Side-chain replacements in an antibody Fv designed against NADH:ubiquinone oxidoreductase subunit AB1b

The target is NADH:ubiquinone oxidoreductase subunit AB1b, with the sequence: MCRKIPSVGVLCRQYGDLPPLTLETIKERVMYVLKLYDKINPEKLQTSSHFMKDLGLDSLDQVEIIMAMEDEFGFEIPDAEAEKLMTPEEIVQYIADKKDVYE

The starting Fv, numbered sequentially along each chain, is: VH: EVQLQQSGAELVKPGASVKLSCKASGYTKDLRVAHWVKQRPGQGLEWIGLIYLNIGLTYYNEKFKTRATLTVDKSSSTAYMQLSSLTSEDSAVYYCARRAGGGGSRYLDVWGTGTTVTVSS VL: QIVLTQSPALMAASPGEKVTITCSVSSSDSDSYLHWYQQKSETSPKPWIYGTSNLASGVPIRFSGSGSGTSYSLTISSLEAEDAATYYCQQRYEYPRTFGGGTKLEIK

The predicted pose of the binder on its target:
Amino acid sequence: MCRKIPSVGVLCRQYGDLPPLTLETIKERVMYVLKLYDKINPEKLQTSSHFMKDLGLDSLDQVEIIMAMEDEFGFEIPDAEAEKLMTPEEIVQYIADKKDVYE
Amino acid sequence: EVQLQQSGAELVKPGASVKLSCKASGYTKDLRVAHWVKQRPGQGLEWIGLIYLNIGLTYYNEKFKTRATLTVDKSSSTAYMQLSSLTSEDSAVYYCARRAGGGGSRYLDVWGTGTTVTVSS
Amino acid sequence: QIVLTQSPALMAASPGEKVTITCSVSSSDSDSYLHWYQQKSETSPKPWIYGTSNLASGVPIRFSGSGSGTSYSLTISSLEAEDAATYYCQQRYEYPRTFGGGTKLEIK
Repeated sequence: MCRKIPSVGVLCRQYGDLPPLTLETIKERVMYVLKLYDKINPEKLQTSSHFMKDLGLDSLDQVEIIMAMEDEFGFEIPDAEAEKLMTPEEIVQYIADKKDVYE
Repeated sequence: EVQLQQSGAELVKPGASVKLSCKASGYTKDLRVAHWVKQRPGQGLEWIGLIYLNIGLTYYNEKFKTRATLTVDKSSSTAYMQLSSLTSEDSAVYYCARRAGGGGSRYLDVWGTGTTVTVSS
Repeated sequence: QIVLTQSPALMAASPGEKVTITCSVSSSDSDSYLHWYQQKSETSPKPWIYGTSNLASGVPIRFSGSGSGTSYSLTISSLEAEDAATYYCQQRYEYPRTFGGGTKLEIK
């Protein structure tokens, strides 16, 4: 059951209701997940924001972000590749490449 | 080291609801994602869903989505599962489990002790 | 969803025998990974083998895992009495996460 918040409405996600994969929808879903992270100020989050240098996150936080992206998109990212993903736009490009999204 | 303490056995009537808890102890910051798994007597394991403690995301197995609700209390490092409209098919042991991090190690590495739910009689 | 079919569902073997338990995955790509859990009567499952072939902490070296694609196995090189348990495979590639039906291993 989704949590209802008066100012935001229903806060949850379901796999069956997601839009087709395009660069735009990948970006929207990546930014959506990041805006829900309690350590990230959503008003300061940009696609170029560096998780550690700009958002003040540590390496454990970066691992959790990657895990959340894996759950959101339904596949696993090898550790050697995951540790290089430090901005939302790098995550978007990685997912687009792995899912053969050409837009 | 994190340990997962689950709430005690429940005996409930058909049609009722139950709310199960899973509390982290030890290194509580290591519980970031809680999974819930069902096991009926003499049967296998069935994944119910997962919830993030620090991210406002919850994912469900479609089989359970209409009757199961996963919530968290971040301040106490406790995950909850509420199951409504109970039937005899819901009589089972319910486990909470933590997912290990890293690409090659995303298995359920720490399991709670389980909560036995018995519906009716 | 991905269906995991374990074989055999039930088996018995004598101490010292080599035992192989299989897990077939209904669909996969070449980079899929599989996890194994051991569960003894009236206890929680324990992580046993992760990422197809890596032993979890405390797992005896007589256990090994292998496989790729749609076919995976857990092998015990020389069965010991303490290995009597039910073994479950789990796929981690696709949602919903699914488990195999289990292989109950008994000692003769």

All structures here are computed, so every effect on binding is a prediction and not a measurement.

In round 1, VH N54->K/L57->F is predicted to impair binding severely. In the reference, initially the starting design, these CDR-H2 residues face the target: VH N54 lies against Y37 and shares a backbone hydrogen bond with D38, while VH L57 meets R13, V33 and L36. The variant cannot be placed reliably, and either larger side chain could be responsible.

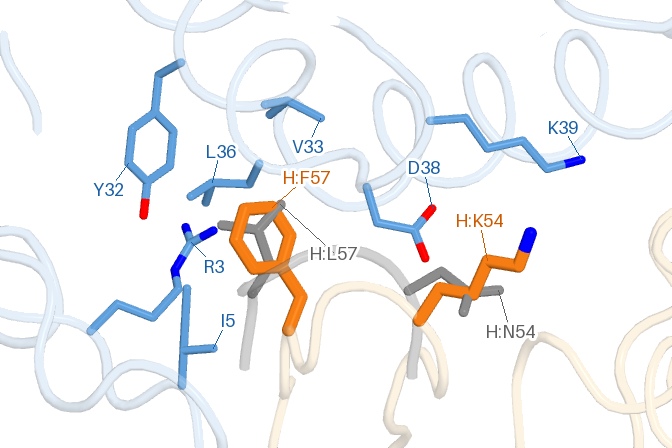
VH N54->K/L57->F near target V33, L36, D38 and K39, with old side chains gray, new ones orange and target residues blue. Here and below, any dashes link polar atoms that lie close in one sampled model; the text counts only contacts that most of the models share.

Round 2 tests VH N54->G/I55->Y/L57->I, and computed binding goes down sharply. VH I55 normally rests against target L36, Y37 and E64. Tyrosine may crowd that site and glycine may loosen the loop, but without a dependable model of the complex the cause remains open.

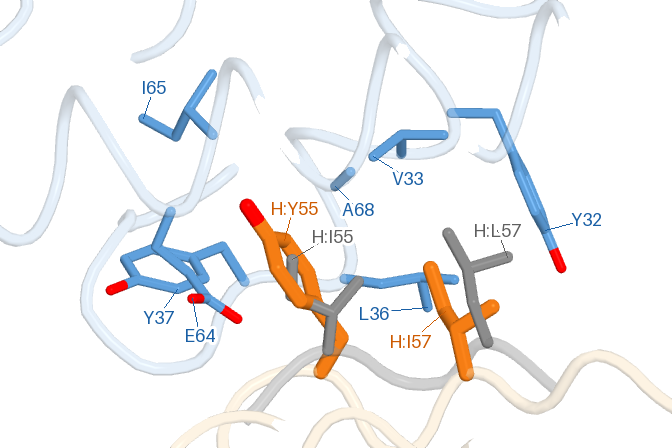
VH I55->Y/L57->I beside target V33, L36, Y37 and E64.

VH G103->R, in round 3, is predicted to be tolerated, with no clear change in binding. The CDR-H3 glycine only grazes target D79, whereas arginine hydrogen-bonds to Q62 and reaches V63, D79 and E83. The cost of immobilizing a long side chain may offset these contacts, and the reference stands.

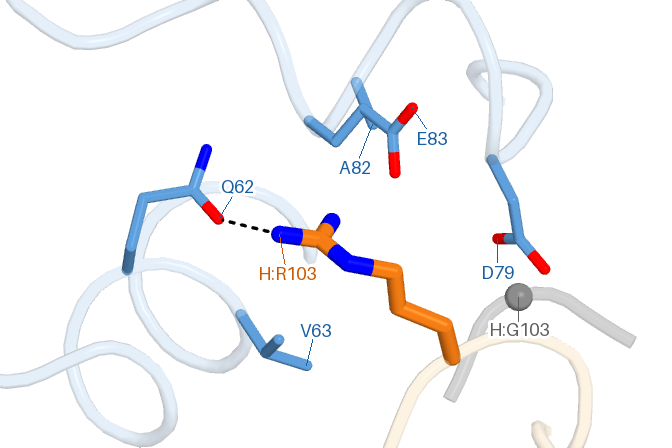
VH G103->R near target Q62, V63, D79 and E83, with the old binder laid onto the new pose.

In round 4, VH G101->D leaves computed binding about the same. Aspartate firms up a faint contact with target M67, but a carboxylate has little to offer methionine. It is not retained.

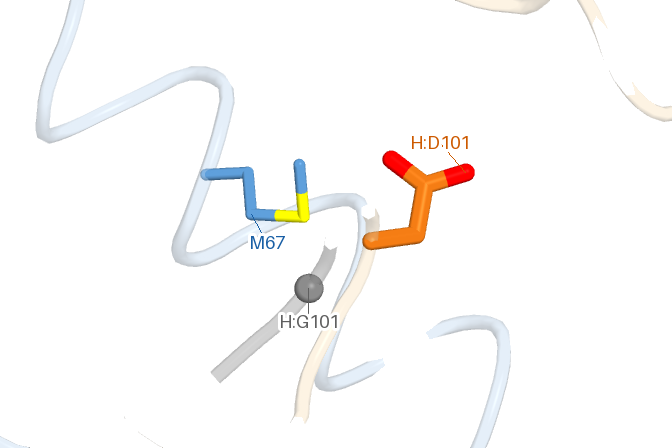
VH G101->D next to target M67.

Round 5 combines VH Y52->S/R106->S with VL R92->T and is predicted to be highly damaging. In the reference, VH Y52 hydrogen-bonds to target D71 and the backbone of M67 and A68, VH R106 forms salt bridges with E70 and D79, and VL R92 pairs with E76. Short, neutral side chains presumably cannot serve this acidic surface as well, and no convincing pose emerges. The individual contributions cannot be separated.

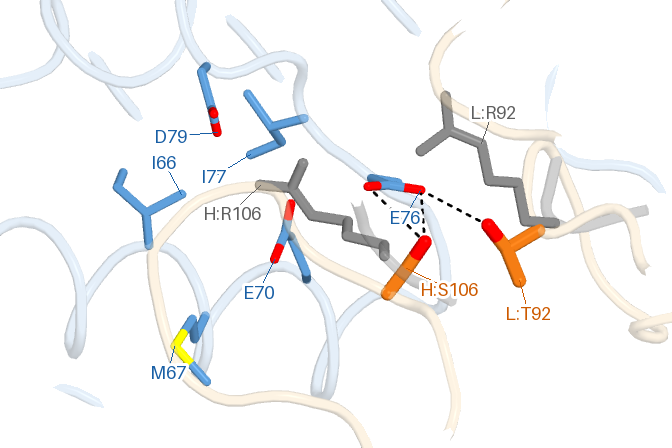
VH R106->S and VL R92->T near target E70, E76 and D79.

With VH L57->W alone, round 6 is predicted to diminish binding greatly, and the complex again has no reliable arrangement. The space that leucine occupies against target R13, V33 and L36 seems too small for an indole. Similar crowding could account for round 1, which puts phenylalanine here.

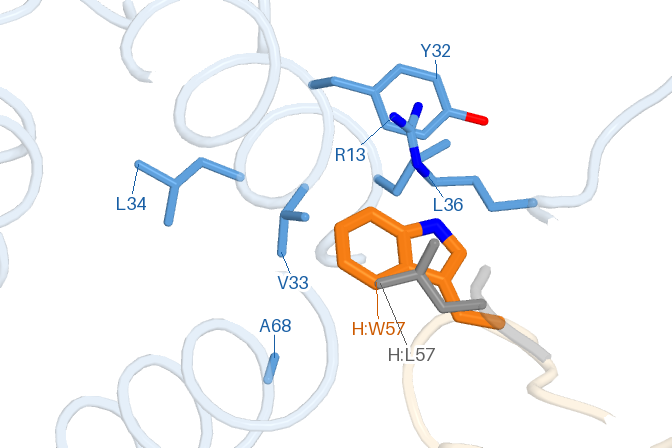
VH L57->W near target R13, V33 and L36, with the variant laid onto the earlier design's pose.

VL E94->Y, in round 7, is predicted to improve binding and becomes the reference. The CDR-L3 glutamate just brushes target G74, and the tyrosine finds no stable partner. VH Y52 gains contact with target M67, while VL Y95 loses D71 and G74. These contacts do not explain the gain, although removing a negative charge near an acidic surface plausibly helps.

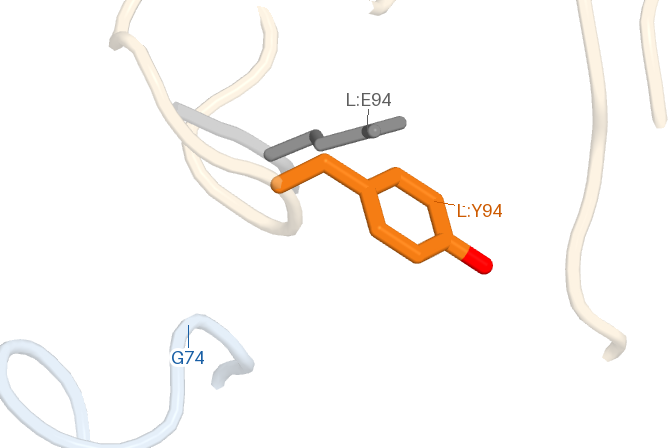
VL E94->Y beside target G74.

In round 8, VH G56->L with VL S32->N is predicted to bind more tightly, and both replacements are carried forward. VH L56 keeps the glycine's backbone hydrogen bond to target L36 and adds nonpolar contact with it, while the VH N54 backbone gains a bond to target E64. VL position 32 has no lasting contact before or after, making leucine the likelier contributor, though it is not tested alone.

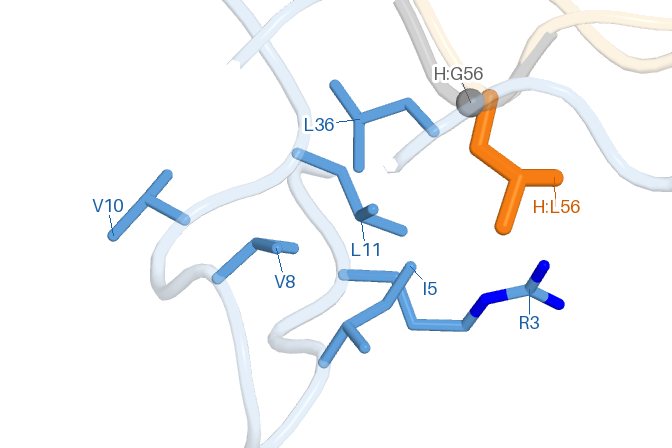
VH G56->L near target R3, I5, L11 and L36.

Round 9 introduces VH N54->L/L56->F with VL Y95->F, and computed binding goes down. VH L54 keeps target Y37 and the backbone bond to D38 but loses the asparagine's hydrogen bonds to E64. VH F56 spreads onto target M1, C2, R3 and D38, and VL position 95 trades Y15 for D71. The added surface may not repay the lost polar bonds, and the reference is unchanged.

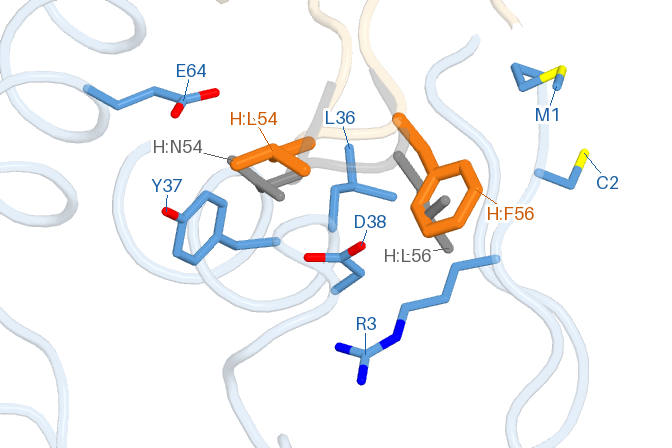
VH N54->L/L56->F near target M1, C2, R3, L36, Y37, D38 and E64.

VH V33->W/G104->K, in round 10, is predicted to bind more weakly and is set aside. Tryptophan extends the valine's contact with target M67 to E64, and lysine retains only the glycine's backbone bond to D79, forming no salt bridge. VH N54 loses its backbone bond to target E64, perhaps disturbed by the indole, and VL Y95 leaves Y15.

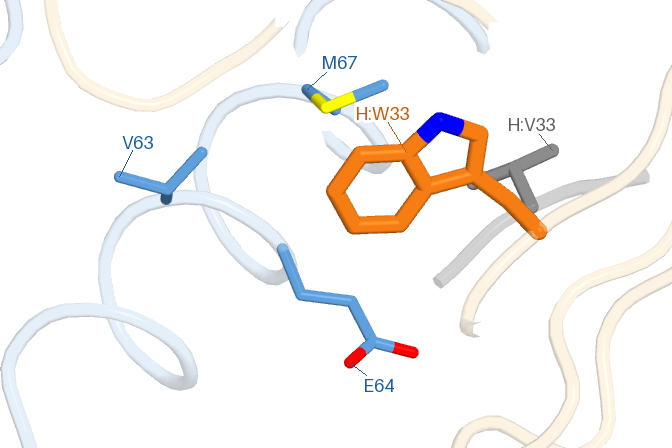
VH V33->W beside target V63, E64 and M67.

In round 11, VH L57->I/A100->L is predicted to be advantageous and yields a new reference. Isoleucine keeps target L36 and exchanges V33 for R13, while VH L100, like the alanine, scarcely reaches M67. VH L56 and R106 lose contacts, so the interface offers no evident explanation. Isoleucine can clearly be accommodated, however, which shifts suspicion in round 2 toward its companions.

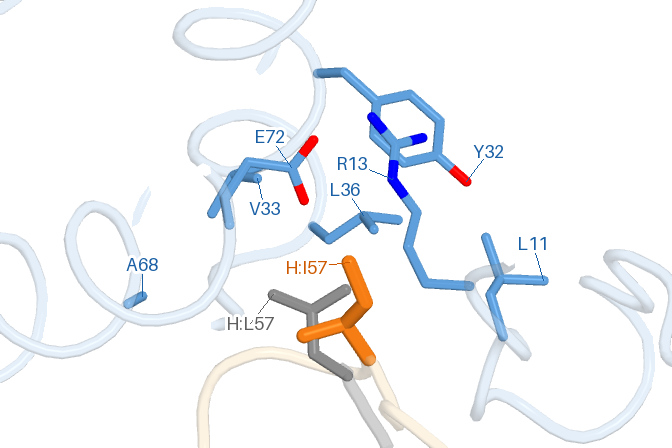
VH L57->I near target R13, V33 and L36.

Round 12 tests VH K29->F/G104->D/L108->S, and computed binding goes down steeply. Phenylalanine skims target L60, where lysine has no steady contact. VH position 104 remains marginal to target D79, and position 108 has no persistent partner. The damage may be indirect, since VH Y52 loses its hold on target E64 and A68, and VL R92 its salt bridge with E76.

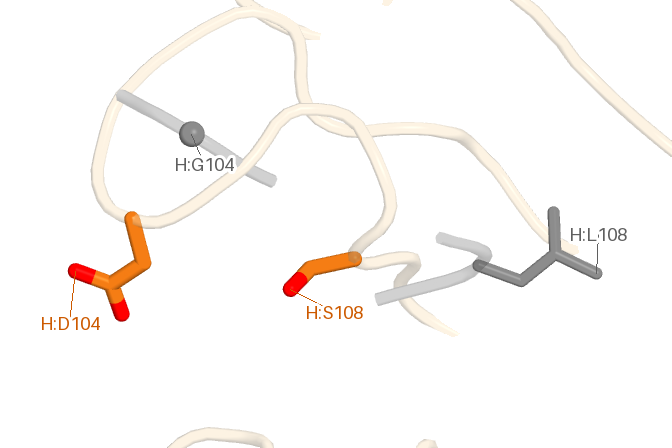
VH G104->D/L108->S, with the old binder laid onto the new pose and no target residue close enough to draw.

VH K29->F/G104->D, in round 13, is predicted to impair binding strongly, so the reference stays. Phenylalanine now sits against target L60. The aspartate bonds to target D79 through its backbone but brings like charges together, and VH R99 loses a salt bridge with E70. The drop evidently does not require VH L108->S, and either remaining replacement could cause it.

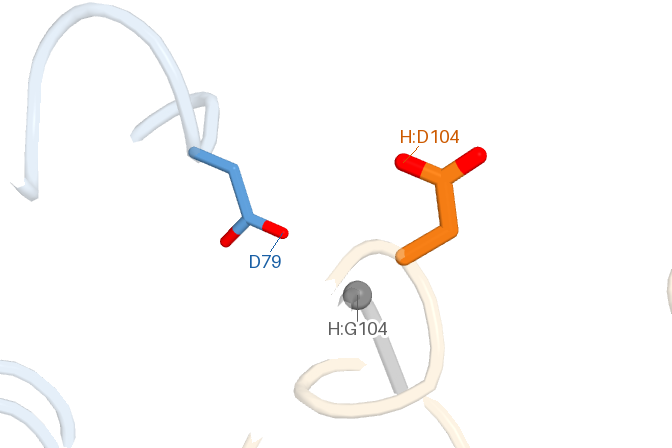
VH G104->D next to target D79.

In round 14, VH G104->D/L108->S with VL P96->I is predicted to boost binding, and all three enter the reference. None gains a firm contact, but the pose shifts. VH D30 reaches target L60 and the backbones of VH L53 and I55 bond to E64, while salt bridges from VH R99 to D71 and VH R106 to E70 disappear. Altered loop geometry may underlie the gain. VH K29->F now looks the likelier liability in rounds 12 and 13, although VL I96 could instead be compensating for the aspartate.

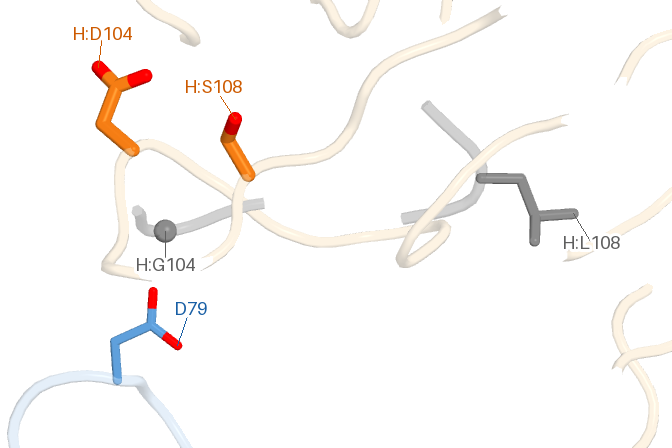
VH G104->D/L108->S near target D79.

Round 15 joins VH Y52->Q/Y107->W to VL Y95->W and is predicted to be very damaging. VH Q52 touches only target A68, giving up the tyrosine's contacts with E64 and M67 and its hydrogen bonds to D71 and the M67 backbone. VH W107 abandons target V63 and M67 for E76, and VL W95 loses a bond to the R13 backbone. As in round 5, the loss of VH Y52 is a plausible but unisolated cause.

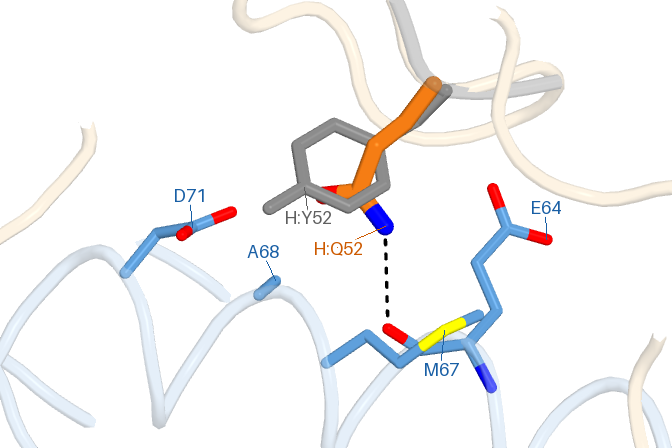
VH Y52->Q near target E64, M67, A68 and D71.

With VH L53->H and VL D29->E, round 16 is predicted to bind more weakly. Histidine preserves the backbone bond to target E64, and glutamate newly grazes Y15. VH R106 gains bonds to target E70 and I77, but VH D30 leaves L60 and VH Y107 leaves V63 and M67. The lost nonpolar contact may matter more.

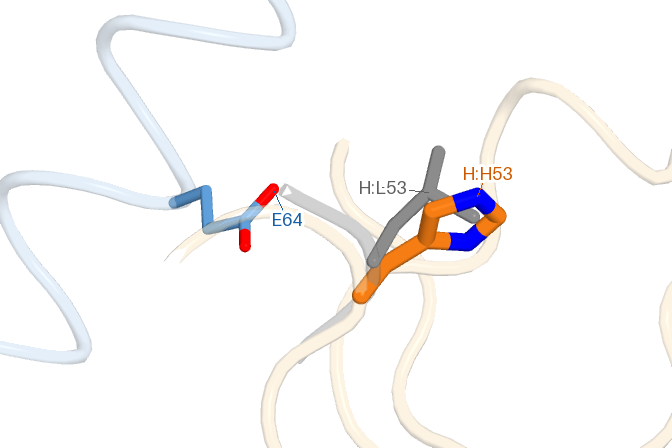
VH L53->H beside target E64.

The best design is that of round 14, which is predicted to bind much more tightly than the start and has a confidently modeled interface. It carries VH G56->L/L57->I/A100->L/G104->D/L108->S and VL S32->N/E94->Y/P96->I.

Its sequence is: VH: EVQLQQSGAELVKPGASVKLSCKASGYTKDLRVAHWVKQRPGQGLEWIGLIYLNILITYYNEKFKTRATLTVDKSSSTAYMQLSSLTSEDSAVYYCARRLGGGDSRYSDVWGTGTTVTVSS VL: QIVLTQSPALMAASPGEKVTITCSVSSSDSDNYLHWYQQKSETSPKPWIYGTSNLASGVPIRFSGSGSGTSYSLTISSLEAEDAATYYCQQRYYYIRTFGGGTKLEIK

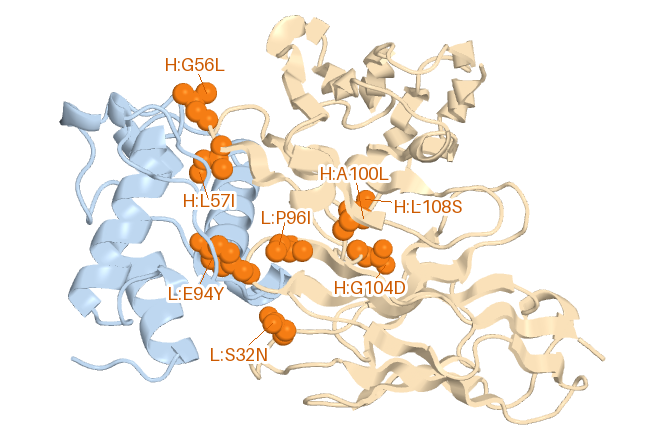
The final complex, with the target pale blue, the binder pale orange and side chains that differ from the start as orange spheres.

The predictions favor a binder that grips the target helix bearing E64, M67 and D71. VH Y52 supplies an aromatic ring and a hydrogen-bonding hydroxyl there, VH N54 a small polar group for E64, and VH V33 and Y107 cover M67. Around target L36, the models favor moderately sized aliphatic side chains at VH 55 to 57. Arginines suit the target's carboxylates, with VH R32 meeting D61 and E64, VH R99 meeting D79, and VL R92 and R97 meeting D71. Tyrosine is preferred to glutamate at VL 94, where it finally lies against target Y15, L18 and E72 to G74.

The clearest thing to avoid is tryptophan at VH 57. On the less direct evidence of combined replacements, the predictions also disfavor replacing VH Y52 or N54, removing the arginines at VH 106 and VL 92, and placing large aromatics at VH 29, 33 or 55. Extra contacts alone do not ensure tighter computed binding.